The target is a bacterial zinc-specific metallo-regulatory protein.

Target sequence: MTDDESLDLVKQAIREVGLRATPARIATLQLLRHSSAPLTHAVVAEHLAASGVDKATAFRNLNDMADAGLLRRTELGDHVYRFEEFRPGEDESSSHPHFLCTACGTVSCLDDVKLTAGSQRASQAVGEVTEILLRGRCNDCQQTSP

Starting antibody Fv, with the heavy chain (HC) and light chain (LC) each numbered sequentially: VH: QVQLQESGPGLVKPSETLSLTCTVSGFSVSQYNSHWVRQAPGKGLEWLGVIYPEGMTEYNTPFTSRLTISVDTSKNQFSLKLSSVTAADTAVYYCARSGLRALDHWGQGTLVTVSS VL: EIVLTQSPDFQSVTPKEKVTITCRASQSVNIFLHWYQQKPDQSPKLLIKHISESMSGIPSRFSGSGSGTDFTLTINSLEAEDAATYYCQQSDDYPWTFGQGTKLEIK

The predicted pose of the binder on its target:
């Protein structure tokens, strides 16, 4: 896939949710796609500063894009808000699994993690599952003593 | 069973501060954007402002100097303070949430009367 | 600020007839145009979002259409319970704004 084709896909994704594809929105979505992990306002603002996007604009763009349904705003019980693009087939009622490192706070997306049939039945007896979160220590933190 | 409920004093004196709280259940204020809308008796709807889960706000232009919206995620509440009120601020005040830029659930509304 | 102008302000309508309410925006609102129903002494209820997406539980007689600046709410076969005030609302740009409302009465 060429850089021109990748840019066209980013613009199309922004326009499909009803937003104008401004340079700041394009840069934001490109960053999130390259990250492959949910990012905070601070991390996004830091990366976009080199592109001339000020912090207030980066902050507003993330919220506007989430409000339009392009980005998911996630809070994983650690009081930190993070942003990522919805995966294909997701909506606000379904979320792919995440791993939160309780030592360093790094969040990773988990592909192909699913509840077993038994776990699914047990959880459905309690209610609807909207999120799967694994909490632990990442490999880097397991190699260092706190 | 999404539910929003406004609470606060129904009578406020001119020049004082109108203060309302919205308590939500069936969802977390950390998941949706939280709005205040008002309706003067016999009149239409007026959007006042929004607060995002992380604390960013946008206010309707006439209210930028008088309005404060805040969120308390630990209590699953958000609130409105409107300072220096006059009789023109008499209205039914609604809290609401938005998803995908639409106000999909509303509280029952509470009448606030500004009277000397 | 984006002004939404509804037409008509008021309409008295016979049951089973088709009702058309229009909303004109002072500038394009793209897809961010929504319709609300407010019955007497009740809070507004979202009927249709994003021009034409009916919310769950909304009767099929309600439909929305339009684009850009010109939008329409249609009630194809009016029922007595549809007597209410209807508002369009845009969320394309801040401040978010409502139309002035269209009051429907039966008869």
């Amino acid at each position: 896939m060429t850089d021109d084709e990748s840019l066209d896909l980013v613009k199309q994704a922004i326009r499909e949710v009803g937003l104008r594809a401004t340079p700041a929105r394009i840069a934001t979505l490109q960053l999130l796609r390259h990250s492959s992990a949910p990012l905070t306002h601070a991390v996004v603002a830091e990366h976009l500063a080199a592109s001339g996007v000020d912090k207030a604009t980066a902050f507003r763009n993330l919220n506007d894009m989430a409000d339009a349904g392009l980005l998911r705003r996630t809070e994983l019980g650690d009081h930190v808000y993070r942003f990522e693009e919805f995966r294909p087939g997701e909506d606000e009622s379904s979320s792919h699994p995440h791993f939160l490192c309780t030592a360093c706070g790094t969040v990773s997306c988990l592909d192909d993690v699913k509840l077993t049939a038994g776990s699914q039945r047990a959880s459905q007896a309690v209610g609807e599952v909207t999120e799967i979160l694994l909490r632990g220590r990442c490999n880097d933190c397991q190699q260092t003593s706190p | 069973q999404v539910q929003l409920q406004e609470s606060g004093p129904g009578l406020v004196k001119p020049s004082e501060t109108l203060s309302l709280t919205c308590t939500v259940s069936g969802f977390s204020v950390s998941q949706y954007n939280s709005h205040w809308v008002r309706q003067a008796p016999g009149k239409g709807l007026e959007w006042l402002g929004v607060i995002y889960p992380e604390g960013m706000t946008e206010y309707n232009t006439p209210f930028t100097s008088r309005l404060t919206i805040s969120v308390d995620t630990s209590k699953n509440q958000f609130s409105l303070k409107l300072s220096s009120v006059t009789a023109a601020d008499t209205a039914v005040y609604y809290c609401a949430r938005s998803g995908l830029r639409a106000l999909d659930h509303w509280g029952q509304g509470t009448l606030v009367t500004v009277s000397s | 600020e984006i002004v939404l102008t509804q037409s008509p302000d008021f309409q008295s309508v016979t049951p089973k007839e088709k009702v058309t309410i229009t909303c004109r925006a002072s500038q394009s609102v793209n897809i961010f145009l929504h319709w609300y129903q407010q019955k007497p002494d009740q809070s507004p209820k979202l009927l249709i979002k994003h021009i034409s997406e009916s919310m769950s539980g909304i009767p099929s007689r309600f439909s929305g259409s339009g684009s850009g600046t010109d939008f329409t709410l249609t009630i194809n076969s009016l029922e007595a319970e549809d007597a209410a005030t209807y508002y369009c609302q845009q969320s394309d740009d801040y401040p978010w704004t409502f139309g002035q409302g269209t009051k429907l009465e039966i008869k």

All structures and binding effects described here are computed predictions, not measurements.

The first design carries HC Y52->L in CDR-H2, where the tyrosine rests against target N63. Compared with the starting antibody, which is the current lead, its predicted binding is worse. The variant cannot be placed reliably on the target, so its contacts are unknown. The flat ring may offer the asparagine a surface that branched leucine cannot.

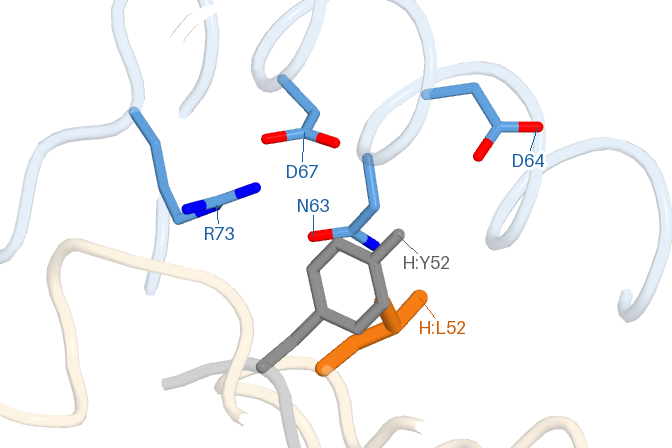
HC Y52->L near target N63, D64, D67 and R73, with the old side chain gray, the new one orange and target residues blue. Each close-up shows one of several predicted models, with close polar atoms joined by dashes; the description keeps to bonds found in a majority of the models.

HC M56->L alters a CDR-H2 methionine lying against target F59 and R60. Binding is predicted to be preserved, and the lead is unchanged. Leucine keeps only the F59 contact. Elsewhere, HC L100 gains a backbone hydrogen bond with target D67, while HC R101 loses its bond to the backbone of target D64. Either hydrophobic side chain seems able to cover F59.

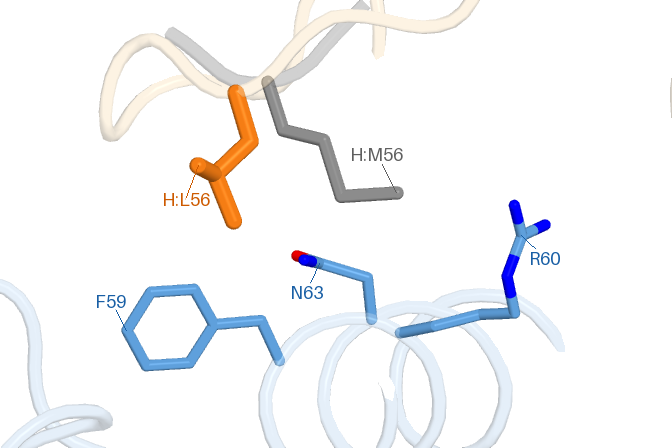
HC M56->L beside target F59, R60 and N63.

HC E54->R reverses a charge in CDR-H2. The glutamate hydrogen-bonds to target H41 and N63, touches H41 and Y81, and forms a salt bridge with R73. The computed outcome is strongly negative for binding, and no dependable complex emerges. Arginine probably disrupts this polar network while bringing a like charge close to target R73.

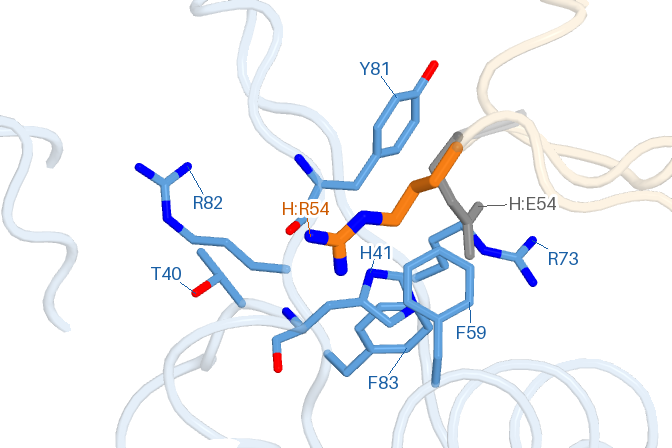
HC E54->R, overlaid on the lead's pose, among target H41, F59, R73 and Y81.

In CDR-H1, HC N33->R replaces an asparagine that hydrogen-bonds to target D67 and R73. Set against the current lead, the variant is predicted to bind worse. Its placement is uncertain, but a compact amide that both donates and accepts hydrogen bonds plausibly suits these oppositely charged partners better than a long cation.

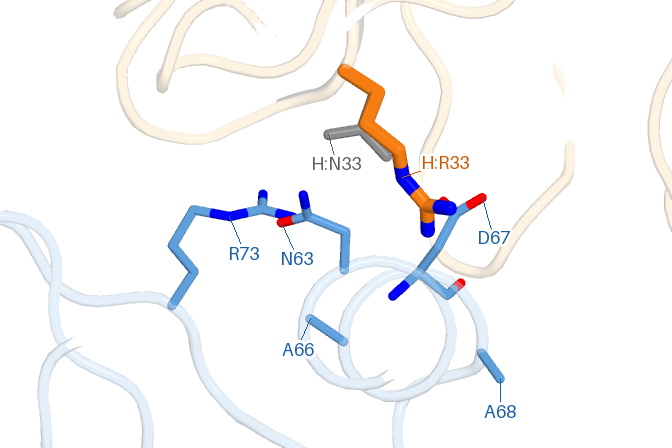
HC N33->R, overlaid on the lead's pose, near target N63, D67 and R73.

HC R101->M falls in CDR-H3. The arginine hydrogen-bonds to the backbone of target D64, pairs its own backbone with that of D67, and lies against D67 and A68. Modelled binding is diminished, with no well-defined arrangement. Methionine is also long and flexible, so the loss may reflect the missing guanidinium group beside an acidic stretch of helix.

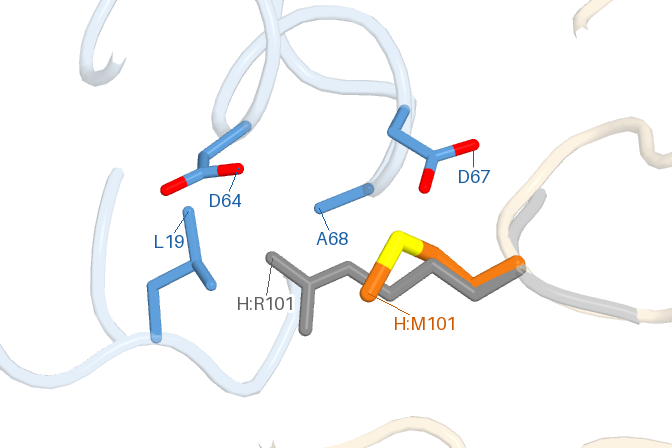
HC R101->M, overlaid on the lead's pose, with target L19, D64, D67 and A68.

HC P53->H exchanges the CDR-H2 proline nestled against target R73 and Y81. The computed effect on binding is sharply negative. No trustworthy geometry results; histidine may be too large for the space, or the loop may need proline's rigidity.

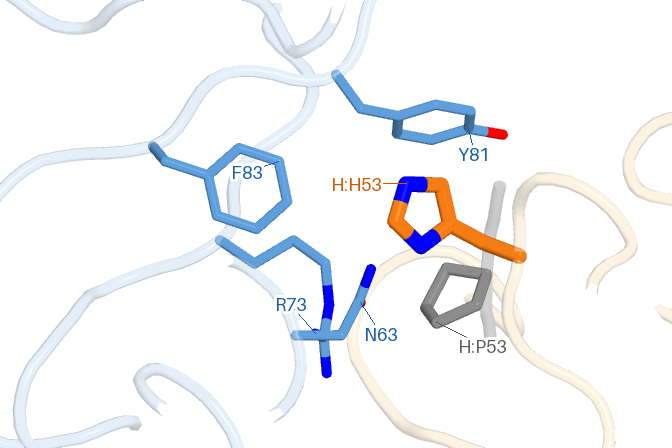
HC P53->H beside target N63, R73, Y81 and F83.

HC P53->M puts a flexible, nonpolar side chain at the same contact with target R73 and Y81. Its predicted binding is far worse than the current lead's, and its orientation is unresolved. Similar losses from two unlike replacements suggest that proline's compact, constrained ring is what matters.

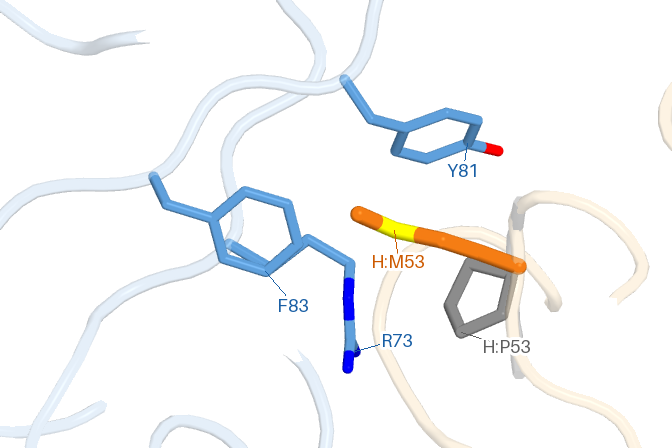
HC P53->M, overlaid on the lead's pose, with target R73, Y81 and F83.

HC S98->R enlarges a CDR-H3 serine that only grazes target D67. Binding is predicted to be greatly diminished, and the new contacts cannot be assigned. Although an aspartate is close by, there is probably too little room for arginine to pair with it.

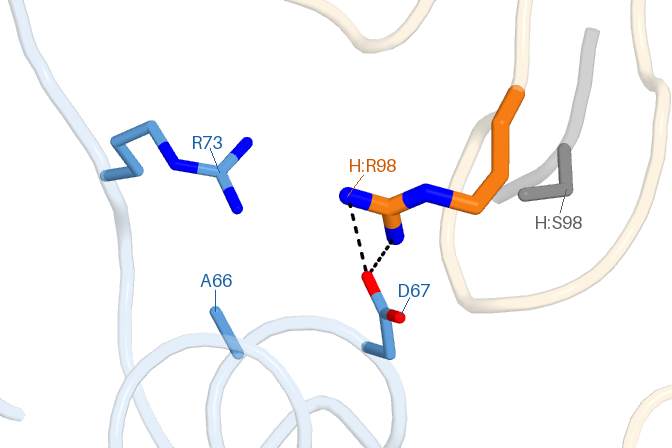
HC S98->R near target A66, D67 and R73.

HC Y52->I returns to the CDR-H2 tyrosine that leans on target N63. Relative to the current lead, the computed outcome is negative for binding. As with leucine, no reliable bound structure appears, supporting the inference that aliphatic bulk is a poor substitute for this phenolic ring.

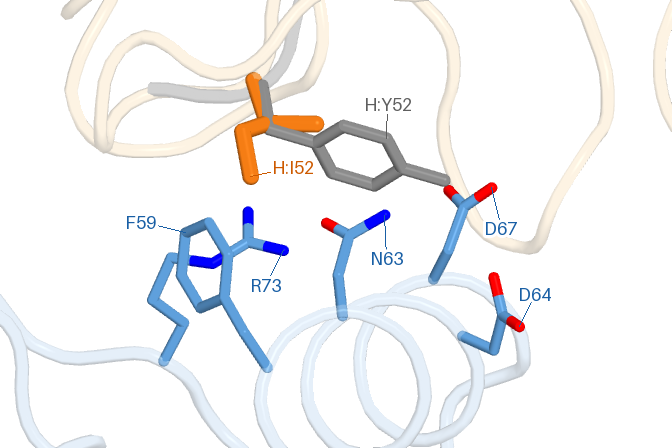
HC Y52->I with target F59, N63, D64, D67 and R73.

LC I31->V shortens a CDR-L1 isoleucine that sits against target G18. Predicted binding is about equivalent, and the lead keeps isoleucine. Valine only brushes target V17 and G18, suggesting that close packing here contributes little.

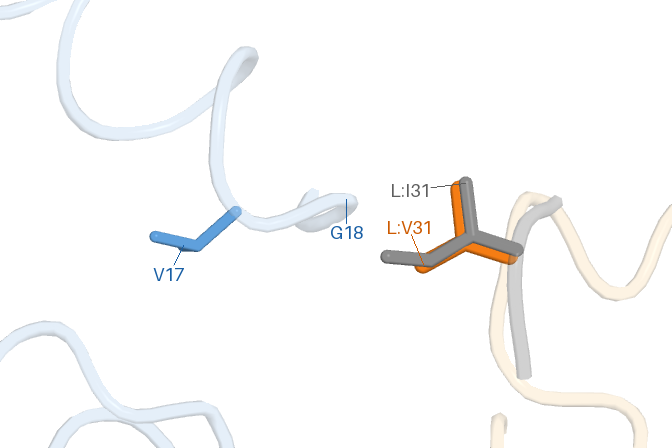
LC I31->V beside target V17 and G18.

HC N33->H substitutes an imidazole for the CDR-H1 amide that links target D67 and R73. Modelled binding is severely diminished, and the complex is poorly defined. Histidine can also donate and accept hydrogen bonds, so size or geometry is the likelier difficulty.

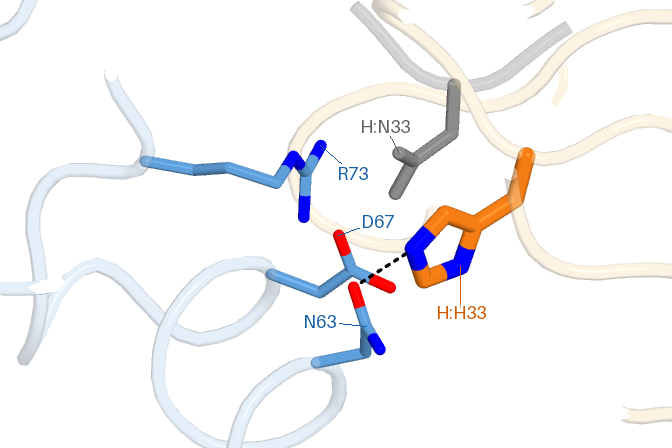
HC N33->H near target N63, D67 and R73.

HC R101->Y places an aromatic ring where the CDR-H3 arginine meets target D64, D67 and A68. The computed result is heavily negative for binding, with no credible placement to inspect. Like methionine, tyrosine lacks the positive charge, and its rigid ring may be harder still to accommodate.

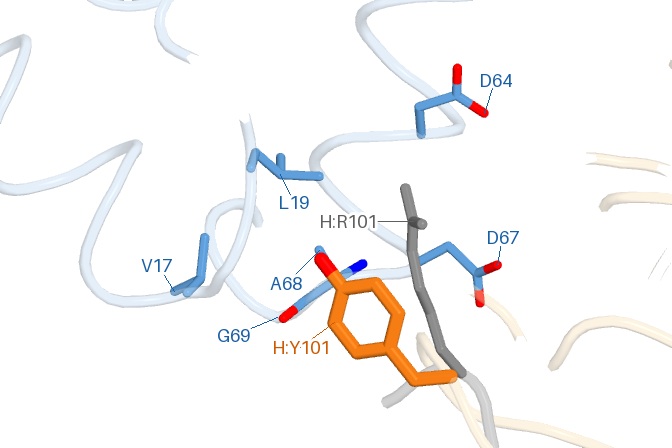
HC R101->Y, overlaid on the lead's pose, among target L19, D64, D67 and A68.

HC G99->K adds a side chain at a CDR-H3 position with no consistent target contact. Its predicted binding is far better, and this design becomes the current lead. Lysine lies against target E92 and forms a salt bridge with it. The LC S28 backbone also gains a hydrogen bond to target R20, while HC E54 loses its salt bridge with target R73. Reaching an additional acidic partner on a target loop probably accounts for the gain.

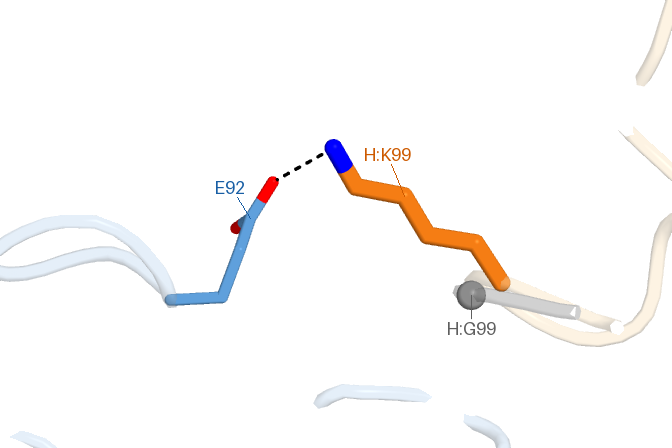
HC G99->K with target E92.

With HC K99 in place, HC T57->A trims a CDR-H2 threonine that has no persistent contact with the target. Binding is predicted to be enhanced, and the change joins the lead. Alanine does not engage the target either. However, the HC Q31 backbone gains a hydrogen bond to target R73, HC E58 settles against target R60, and HC N33 trades its hydrogen bond to target D67 for packing. No direct contact explains the result, though the loops may have adjusted.

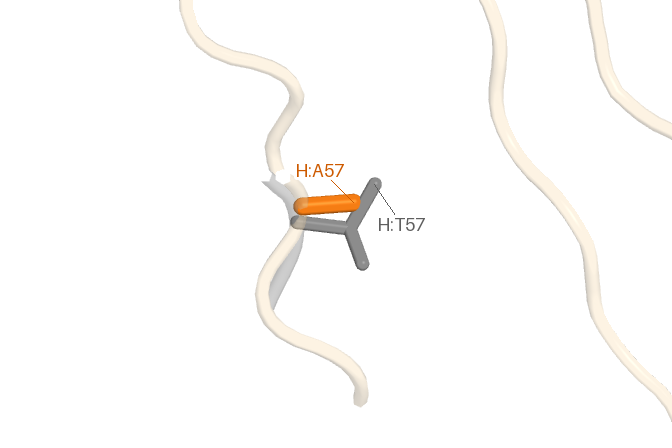
HC T57->A, with no target residue close enough to be drawn.

LC I31->L moves the branch point of the CDR-L1 side chain touching target G18. The computed outcome is essentially flat for binding, so the change is not kept. Leucine still meets G18, and HC K99 picks up packing against target E92. Together with the valine result, this suggests tolerance of different aliphatic shapes.

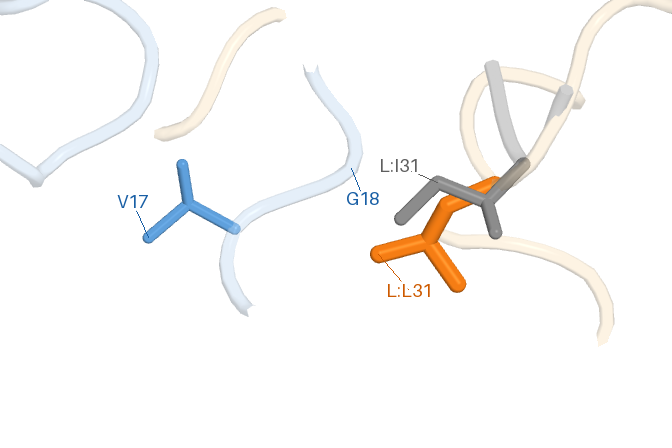
LC I31->L beside target V17 and G18.

HC N33->Y replaces the CDR-H1 asparagine, which in the current lead touches target D67 and hydrogen-bonds to R73. The variant is predicted to bind far worse. Tyrosine contacts target N63, D67 and R73, with hydrogen bonds to N63, its backbone and R73, and the HC S30 backbone also bonds to R73. Meanwhile, HC R101 loses contact with target L19, and LC Y94 with target R60 and D64. The ring seems to make local contacts at the expense of the wider fit, consistent with the losses from the other large replacements here.

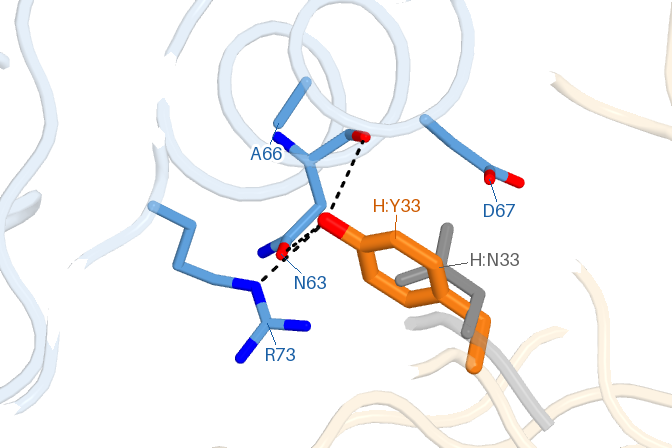
HC N33->Y among target N63, A66, D67 and R73.

LC F32->L reduces a CDR-L1 side chain that covers target G18 and L19. Modelled binding is enhanced, and the design becomes the current lead. Leucine retains only the G18 contact. HC R101 leaves target L19, lies against D64 and forms salt bridges with D64 and D67. Removing the ring may let the arginine turn toward these acids.

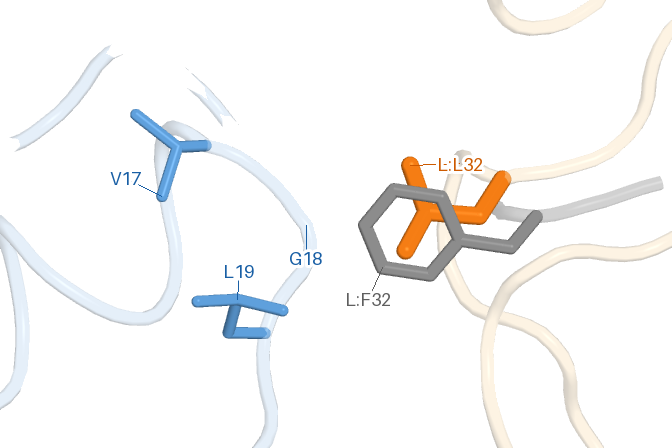
LC F32->L beside target V17, G18 and L19.

The best design of the series is HC T57->A + HC G99->K + LC F32->L. It is predicted to bind far better than the starting antibody, and its interface is modelled with confidence.

Its sequence: VH: QVQLQESGPGLVKPSETLSLTCTVSGFSVSQYNSHWVRQAPGKGLEWLGVIYPEGMAEYNTPFTSRLTISVDTSKNQFSLKLSSVTAADTAVYYCARSKLRALDHWGQGTLVTVSS VL: EIVLTQSPDFQSVTPKEKVTITCRASQSVNILLHWYQQKPDQSPKLLIKHISESMSGIPSRFSGSGSGTDFTLTINSLEAEDAATYYCQQSDDYPWTFGQGTKLEIK

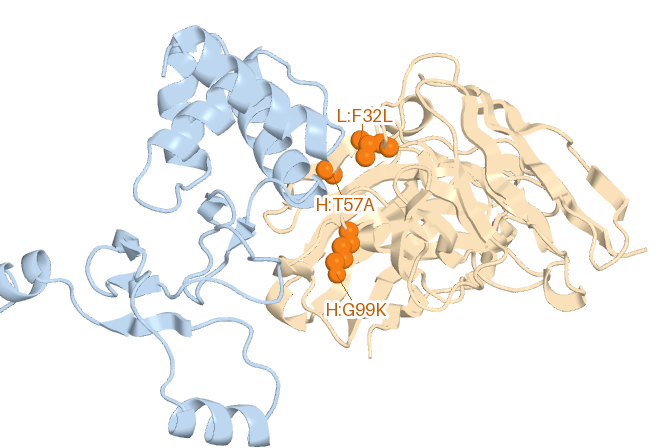
The whole final complex, with the target pale blue, the binder pale orange and the side chains that differ from the start as orange spheres.

The predictions favor a binder that complements the charges of the target helix spanning F59 to A68 and of the nearby strand and loops. In CDR-H3, this means positive side chains at HC 99, for target E92, and at HC 101, for target D64 and D67, with a small serine at HC 98. Around target N63, R73 and Y81, the preferred residues are a compact amide at HC 33, tyrosine at HC 52, proline at HC 53 and glutamate at HC 54. Salt bridges from HC E58 to target R60 and from LC D92 to target R20 extend the modelled charge pairing, although neither position is varied here.

Smaller side chains are favored at HC 57 and LC 32, apparently through indirect effects, while HC 56 and LC 31 tolerate conservative hydrophobic changes. The predictions argue against added bulk at HC 33, 53 or 98, aliphatic replacements at HC 52, charge reversal at HC 54 and loss of the charge at HC 101. Added positive charge is expected to help where it has both an acidic partner and room to reach it.